The surface this binder covered was a face of beta strands, together with a neighbouring stretch rich in glycine, leucine and proline. It belonged to a DUF6299 domain-containing protein from Streptomyces, and the binder was a nanobody. All structures and changes in binding came from computer prediction, with nothing measured at the bench.

The target: MTETVTVDAPARLAADGNVTVSGTYRCADSKGPTFVSSSIGQKDSTNRYAIGGTVAECDGKVHRWENKSKPAPATLKRGKADVEATIVELRPMEGLGGLPLPHFHAALKKNVTLSKA

The starting nanobody: QVQLVESGGGLVQAGGSLKVSCAASGRTSSIYVSAWFRQAPGKEREFVSGIDRDGSTYYADSVKGRFTISRDNTKNTVSLQMDSLKPEDTAVYYCAALDLFESLGRFGGGLNYWGQGTQVTVSS

Backbone model:
Amino acid sequence: MTETVTVDAPARLAADGNVTVSGTYRCADSKGPTFVSSSIGQKDSTNRYAIGGTVAECDGKVHRWENKSKPAPATLKRGKADVEATIVELRPMEGLGGLPLPHFHAALKKNVTLSKA
Amino acid sequence: QVQLVESGGGLVQAGGSLKVSCAASGRTSSIYVSAWFRQAPGKEREFVSGIDRDGSTYYADSVKGRFTISRDNTKNTVSLQMDSLKPEDTAVYYCAALDLFESLGRFGGGLNYWGQGTQVTVSS
Repeated sequence: MTETVTVDAPARLAADGNVTVSGTYRCADSKGPTFVSSSIGQKDSTNRYAIGGTVAECDGKVHRWENKSKPAPATLKRGKADVEATIVELRPMEGLGGLPLPHFHAALKKNVTLSKA
Repeated sequence: QVQLVESGGGLVQAGGSLKVSCAASGRTSSIYVSAWFRQAPGKEREFVSGIDRDGSTYYADSVKGRFTISRDNTKNTVSLQMDSLKPEDTAVYYCAALDLFESLGRFGGGLNYWGQGTQVTVSS
């Protein structure tokens, strides 16, 4: 079974500065808490902004994710952007007594348009 | 951002006890795991103990029964009580934390905040 994460185009920038990114995901065989994590950046900026997180259900089925947050300082503009999305599990590590550490199930980088919400 | 500051290191006789503490500041509400690692001269950094958001505790086999990790949520502090200390416990002890919502999680050792370390020296 192939694990995947997708990113919808466009991403949304609201008048209040909130950014929404979304897509679909599918994962399986998770042993710990798992999330869809995302970030957004633009070519004219050196900064990337983390955009929320969605709790992932890793049952082998396709689900939707949606992350929303207001980056501060808000320097994002409508136009071209890129989104990075990752399905990340906090997996118990046997060699560390079970301490949960990040394990990724899938990742995607995608160019999108950041559009008016 | 999270900043981690260790304290409590020092010199102690073998068989003695010492408590090291790690104070967290900044956006501490998104910390999911806090942990202690140590590094002796000429050796790789090794896991000592950890505590997760639910309060579950984790120990390396070499310290089980001698070390106790604890958390004080009112002070945003994670402490390591080290009893029955041995010369082989001599190391720099590092506090580390995992922020749940950092983008692009790293594989293997993916704790994304680290303190500067505190020296613990156990003499014979």

Residues were numbered straight along each chain, without an antibody numbering scheme.

We began with L104K in the binder's CDR3, where the leucine only grazed the target's Ser37 and Thr86. Relative to the starting design, predicted affinity was neither raised nor lowered. Lysine found no steady partner, but there had probably been little contact to lose. We kept leucine.

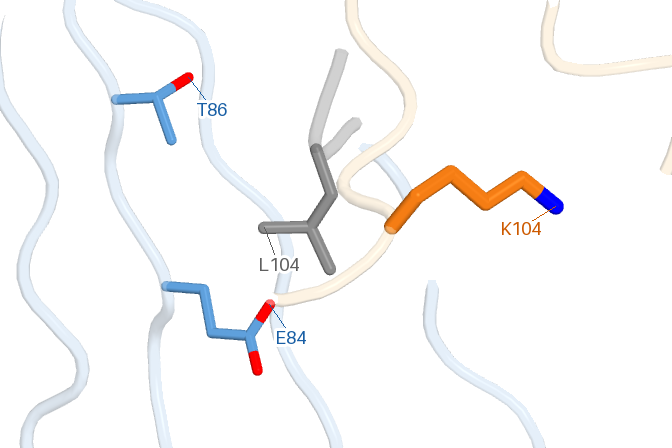
L104K near the target's Glu84 and Thr86, with the old side chain gray, the new one orange and target residues blue. Dashes in these pictures mark polar contacts in a single prediction; the discussion ignores those that don't recur across predictions.

Next came Y32F+G50L+S103T. In CDR1, Tyr32 rested on the target's Leu90; in CDR2, Gly50 brushed its Leu99; in CDR3, Ser103 had no steady contact. This variant was predicted to be a far weaker binder, and was dropped. It had no reliable placement on the target. Leucine may have crowded the space left by glycine, but the three changes could not be separated.

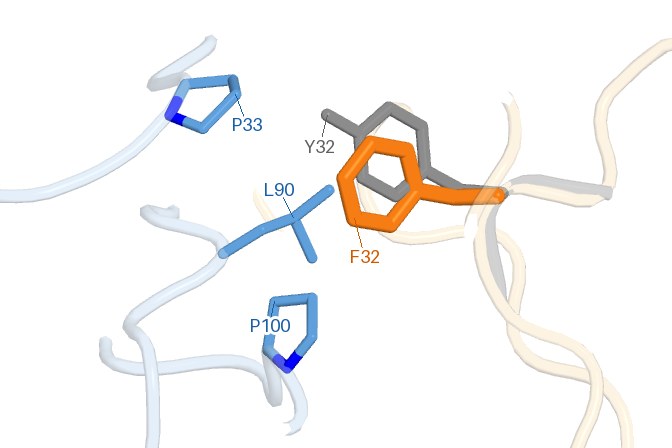
Y32F laid onto the earlier design's pose, with the target's Pro33, Leu90 and Pro100.

In D52I+S103V, CDR2's Asp52 had only skimmed the target's Pro100, and Ser103 had no regular partner. Introduced together, the changes improved predicted affinity, giving us the best design so far. Ile52 settled against Pro100 and Val103 against the target's Pro102, although the binder's Leu111 left the target's Leu101. Proline rings offer nonpolar surface, which plausibly suited these hydrocarbon side chains better than polar ones.

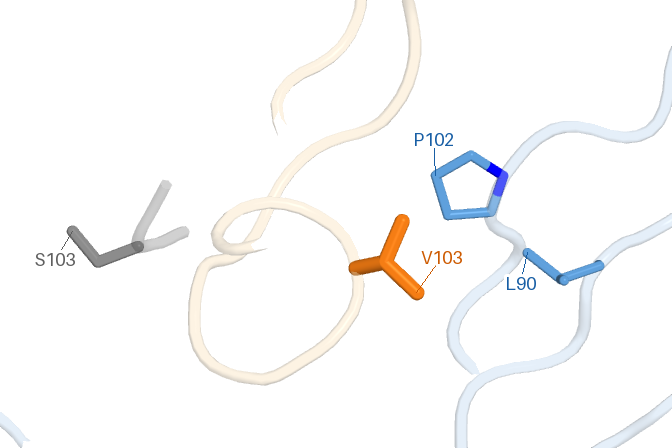
S103V with the target's Leu90 and Pro102, the old binder laid onto the new pose.

F101M+F107W+G108M lay within CDR3. Phe101 had no steady contact, Phe107 lay against the target's Thr86 and Ala107, and Gly108 grazed its Phe104. Predicted affinity improved over the best design so far, and all three were carried forward. Trp107 kept the old contacts and added the target's Phe104, while the methionines made no new ones. The broader ring may have covered the strands better, though it was not tested alone.

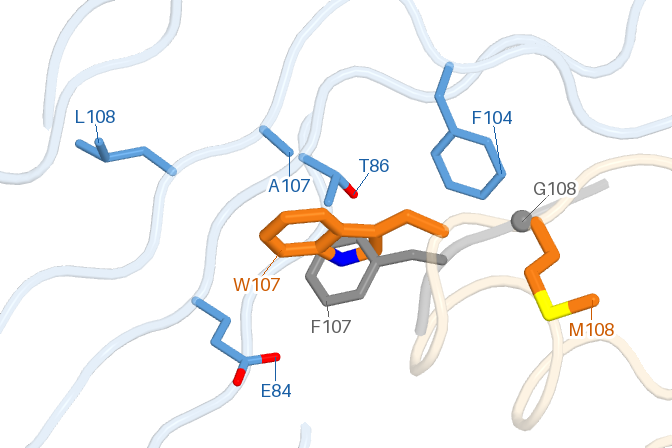
F107W+G108M with the target's Glu84, Thr86, Phe104, Ala107 and Leu108.

Y32W+I52F+Y58N replaced Tyr32, on the target's Leu90, Ile52, on its Pro100, and CDR2's Tyr58, which spanned its Gly98, Leu99 and Pro100. With these introduced, binding was expected to weaken sharply, and we set them aside. No convincing complex emerged. Losing tyrosine's broad face at 58 could have contributed, as could the larger rings at 32 and 52.

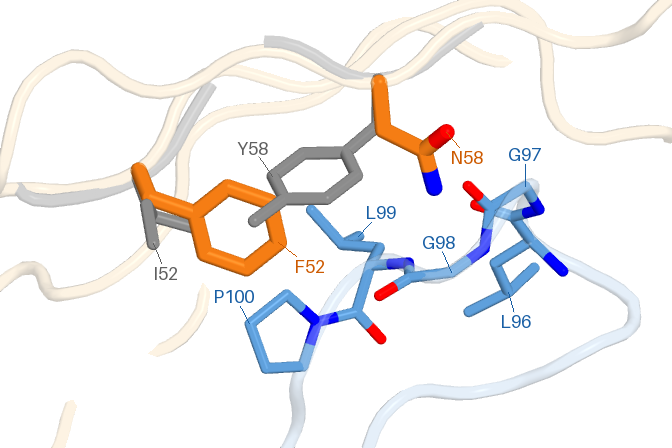
Y58N+I52F laid onto the earlier design's pose, with the target's Leu96, Gly97, Gly98, Leu99 and Pro100.

Then we considered I52Y+Y59Q+L104W. Ile52 sat on the target's Pro100, CDR2's Tyr59 brushed its Gly97, and Leu104 by then leaned on its Val88 and Phe104. Against the best design so far, predicted affinity was greatly lowered, and none was kept. The binder's position was uncertain, so contacts could not explain the loss; crowding by the new rings was one possibility.

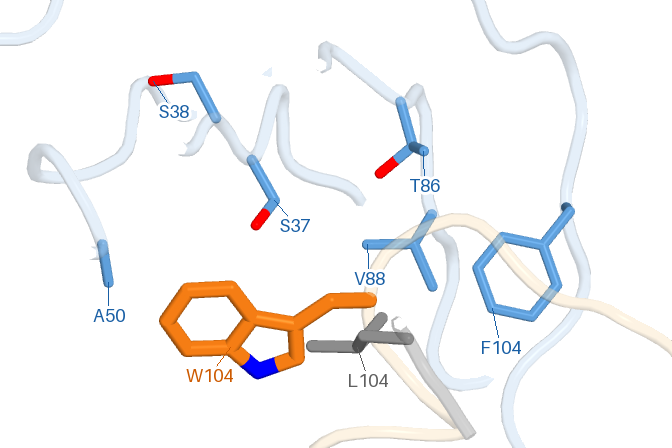
L104W laid onto the earlier design's pose, with the target's Ser37, Ser38, Ala50, Thr86, Val88 and Phe104.

L100V shortened a CDR3 leucine that lightly touched the target's Pro102. The variant was modelled as a weaker binder, so leucine stayed. Valine had no steady contact, and the loop shifted. The binder's Arg106 gained a salt bridge to the target's Glu84, but Leu104 lost the target's Val88, and Trp107 traded its Thr86 and Ala107 for Pro102. The leucine may have helped shape the loop.

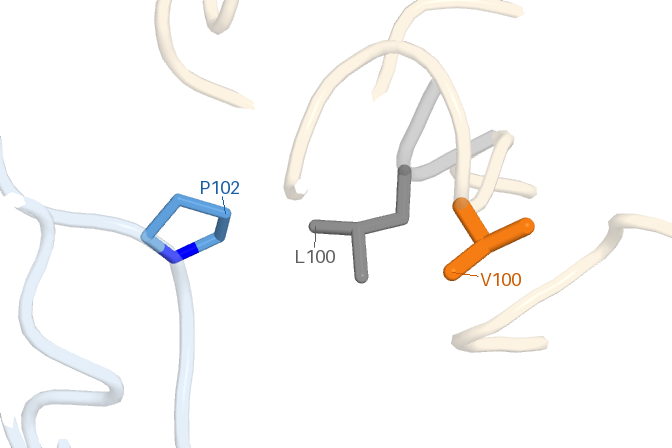
L100V with the target's Pro102.

G105L put a side chain on a CDR3 glycine with no steady contact. It gave an improved predicted affinity, and became the best design so far. Leu105 reached the target's Ala50, probably covering nonpolar surface that glycine had left exposed.

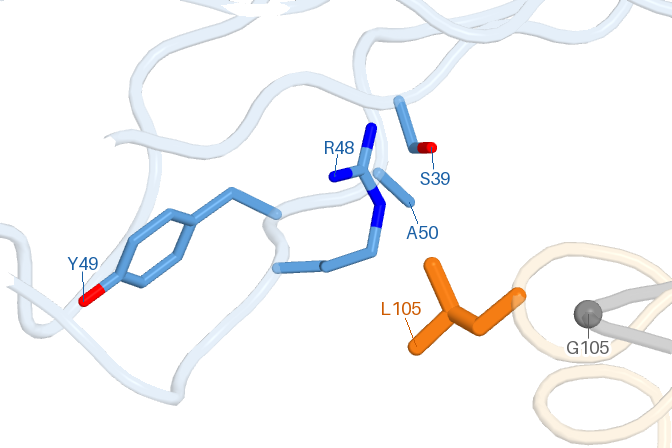
G105L with the target's Ser39, Arg48, Tyr49 and Ala50.

Y59F removed the hydroxyl from the tyrosine that brushed the target's Gly97. Predicted affinity was retained, with no clear gain, and we kept tyrosine. Phenylalanine made the same faint contact, suggesting that the hydroxyl mattered little.

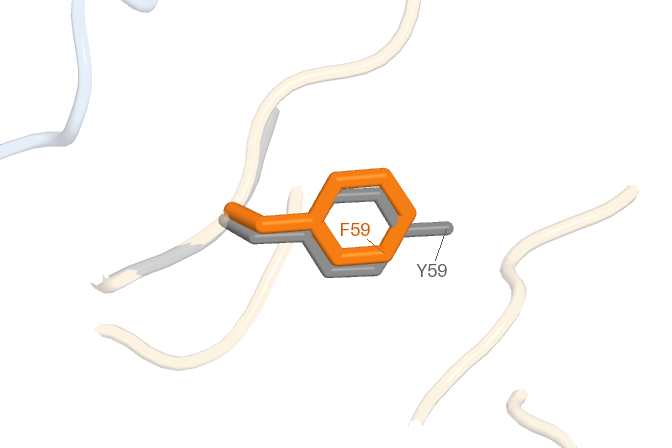
Y59F, with no target residue close enough to be drawn.

L104H replaced the binder's leucine, which at this stage only grazed the target's Ser37. With histidine introduced, binding was expected to weaken, and the change was dropped. Yet His104 pressed against Ser37 and hydrogen-bonded to it, and Leu105 gained the target's Arg48. These contacts did not explain the loss, although the bond may not have repaid the cost of taking a polar ring out of water.

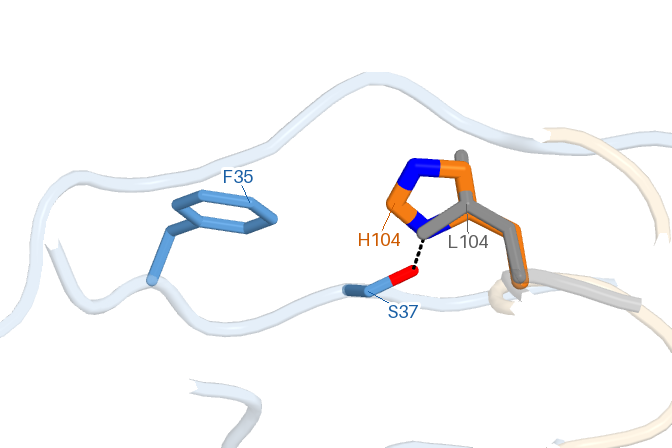
L104H with the target's Phe35 and Ser37.

We turned to L98E, at a CDR3 leucine resting on the target's Pro102. Predicted affinity was lowered, so leucine remained. Glutamate held no steady contact, and Leu105 lost the target's Ala50. The binder's Tyr32, Leu104 and Trp107 picked up the target's Pro102, Ser37 and Leu108 respectively, apparently without compensating. A charge was probably a poor match for the proline ring.

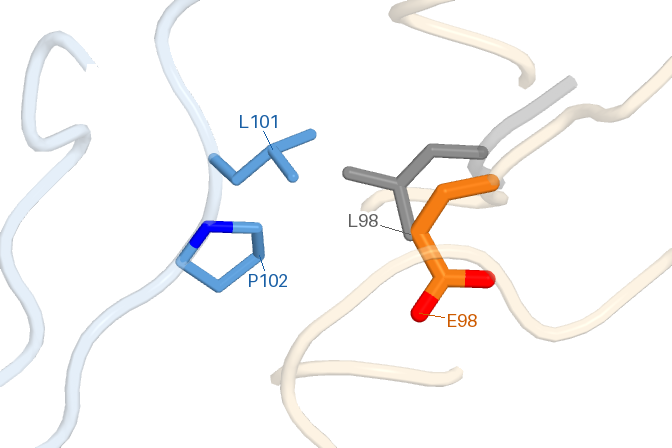
L98E with the target's Leu101 and Pro102.

L104V returned to the leucine grazing the target's Ser37. Set against the best design so far, this variant was a stronger predicted binder, and took its place. Val104 nestled against the target's Ala50, and Leu105 gained its Arg48. Histidine had also brought that Arg48 contact, so the likelier advantage was the fit of a compact nonpolar side chain beside Ala50.

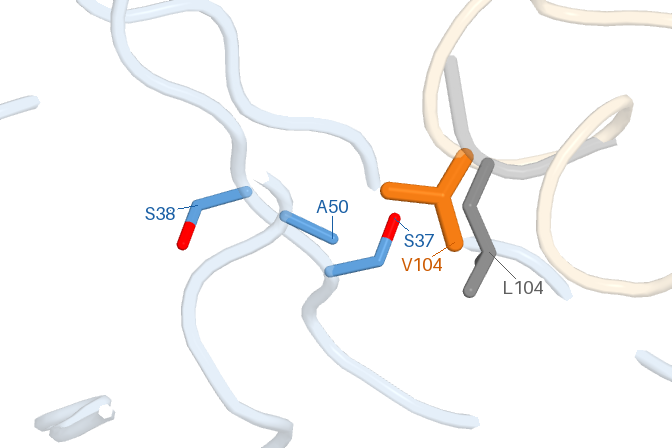
L104V with the target's Ser37, Ser38 and Ala50.

In S34M+G109V+N112S, CDR1's Ser34 and CDR3's Asn112 had no steady contacts, while CDR3's Gly109 skimmed the target's Leu101, Pro102 and Phe104. Together, the changes gave an improved predicted affinity and were carried forward. Val109 sat firmly against the target's Phe104, while Met34 and Ser112 stayed unengaged. Valine against an aromatic ring was a plausible source of the gain, but indirect help from the others remained possible.

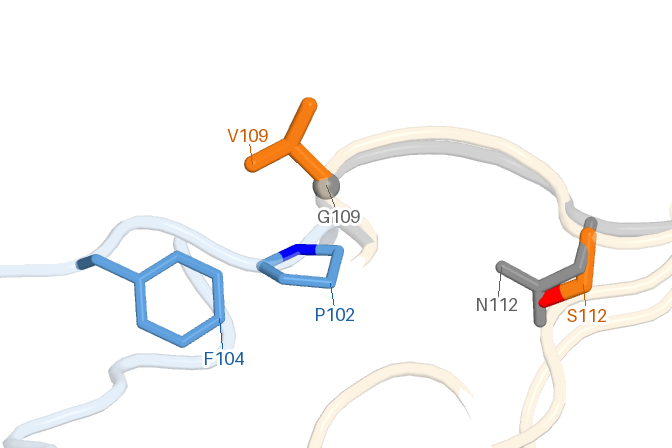
G109V+N112S with the target's Pro102 and Phe104.

L105I moved the branch in the side chain lying on the target's Arg48 and Ala50. Predicted affinity stayed at about the level of the best design so far, and we kept leucine. Isoleucine touched the same residues, so nonpolar bulk seemed to matter more here than exact shape.

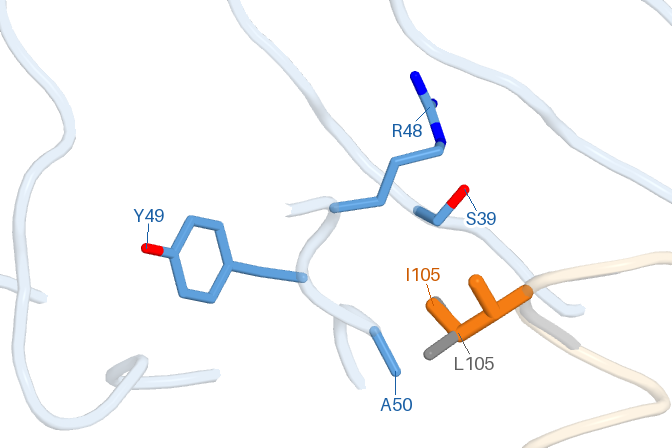
L105I with the target's Ser39, Arg48, Tyr49 and Ala50.

I52F+W107Y altered Ile52, on the target's Pro100, and Trp107, which by then stretched across its Glu84, Thr86, Phe104, Ala107 and Lys109. With this pair, binding was expected to weaken, and it was discarded. Phe52 added the target's Leu90, and Tyr58 its Gly97. Tyr107 hydrogen-bonded to Glu84 but gave up Ala107 and Lys109, and Val104 lost the target's Ala50. Reduced coverage of the strands may have outweighed the gains, though neither change was isolated.

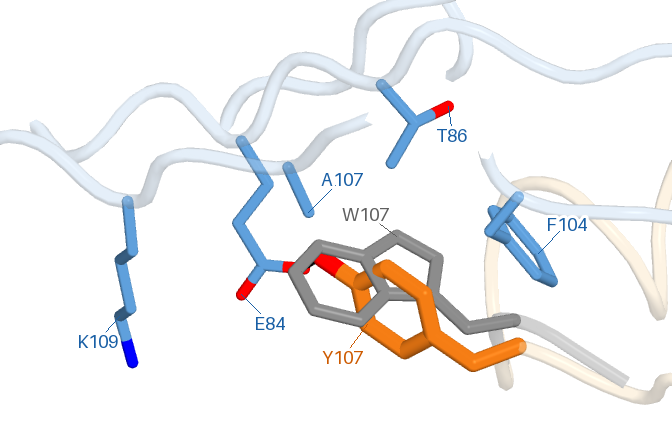
W107Y with the target's Glu84, Thr86, Phe104, Ala107 and Lys109.

We then considered I52V+L100R+V104G. Ile52 lay on the target's Pro100, Leu100 grazed its Leu90, and Val104 met its Ser37 and Ala50. Predicted affinity was greatly lowered, and the changes were dropped. Val52 still held Pro100, but Arg100 had no steady partner and Gly104 merely brushed the target's Thr86. The binder's Val103, Leu105 and Trp107 lost the target's Phe104, Arg48 and Glu84 respectively. The new charge, the added flexibility or both may have loosened CDR3.

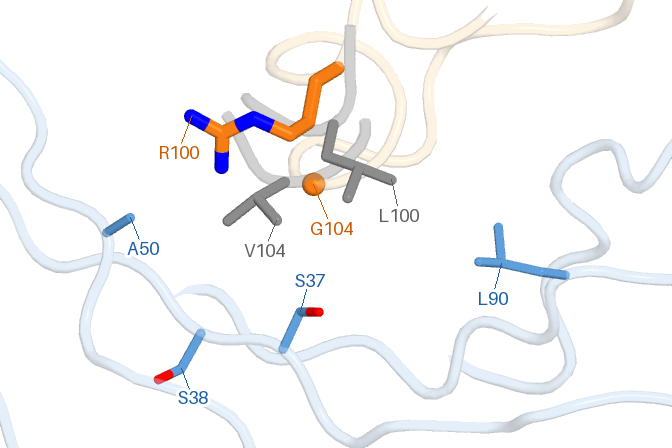
V104G+L100R with the target's Ser37, Ser38, Ala50 and Leu90.

The best design overall was therefore the one reached with S34M+G109V+N112S, which also carried D52I+S103V, F101M+F107W+G108M, G105L and L104V. It was predicted to bind far better than the start, with a confidently modelled interface.

Its sequence: QVQLVESGGGLVQAGGSLKVSCAASGRTSSIYVMAWFRQAPGKEREFVSGIIRDGSTYYADSVKGRFTISRDNTKNTVSLQMDSLKPEDTAVYYCAALDLMEVVLRWMVGLSYWGQGTQVTVSS

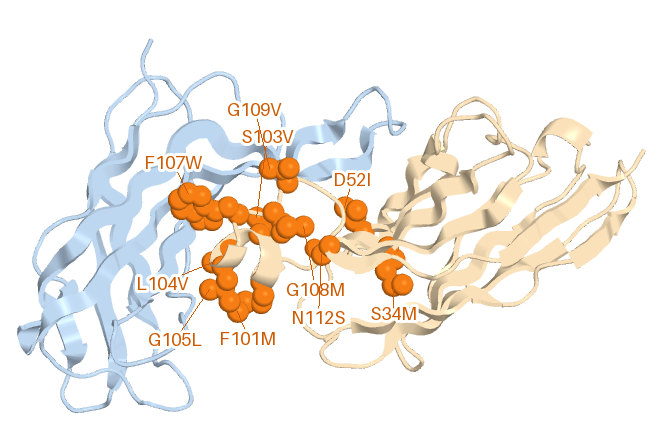
The whole final complex, with the target pale blue, the binder pale orange and side chains that differ from the start as orange spheres.

So what did this target want? The predictions favored broad nonpolar coverage. Along the target's stretch from Leu96 to Pro102, that meant the binder's framework Phe37 and Phe47 on Leu96, Val33 on Leu99, Tyr58 across Gly98 to Pro100, Ile52 on Pro100, Leu111 on Leu101, and Leu98 and Val103 on Pro102. The binder's Tyr32 covered the target's Leu90.

On the strands, they favored a large aromatic at binder position 107, with tryptophan reaching from the target's Glu84 to its Lys109, and valines at 103 and 109 against its Phe104. Around the target's Ala50, where the binder's Met101 also came to rest, they favored compact valine at 104 and leucine or isoleucine at 105.

They argued against a charge at binder position 98, shortening Leu100 and histidine at 104. With less certainty, since these came in combinations, they disfavored aromatic rings at 52, tryptophan or glycine at 104, and disturbing Tyr32, Gly50 or Tyr58. Every design noted for a new hydrogen bond or salt bridge was predicted to bind less well, so such a bond was no reason to give up a close nonpolar fit.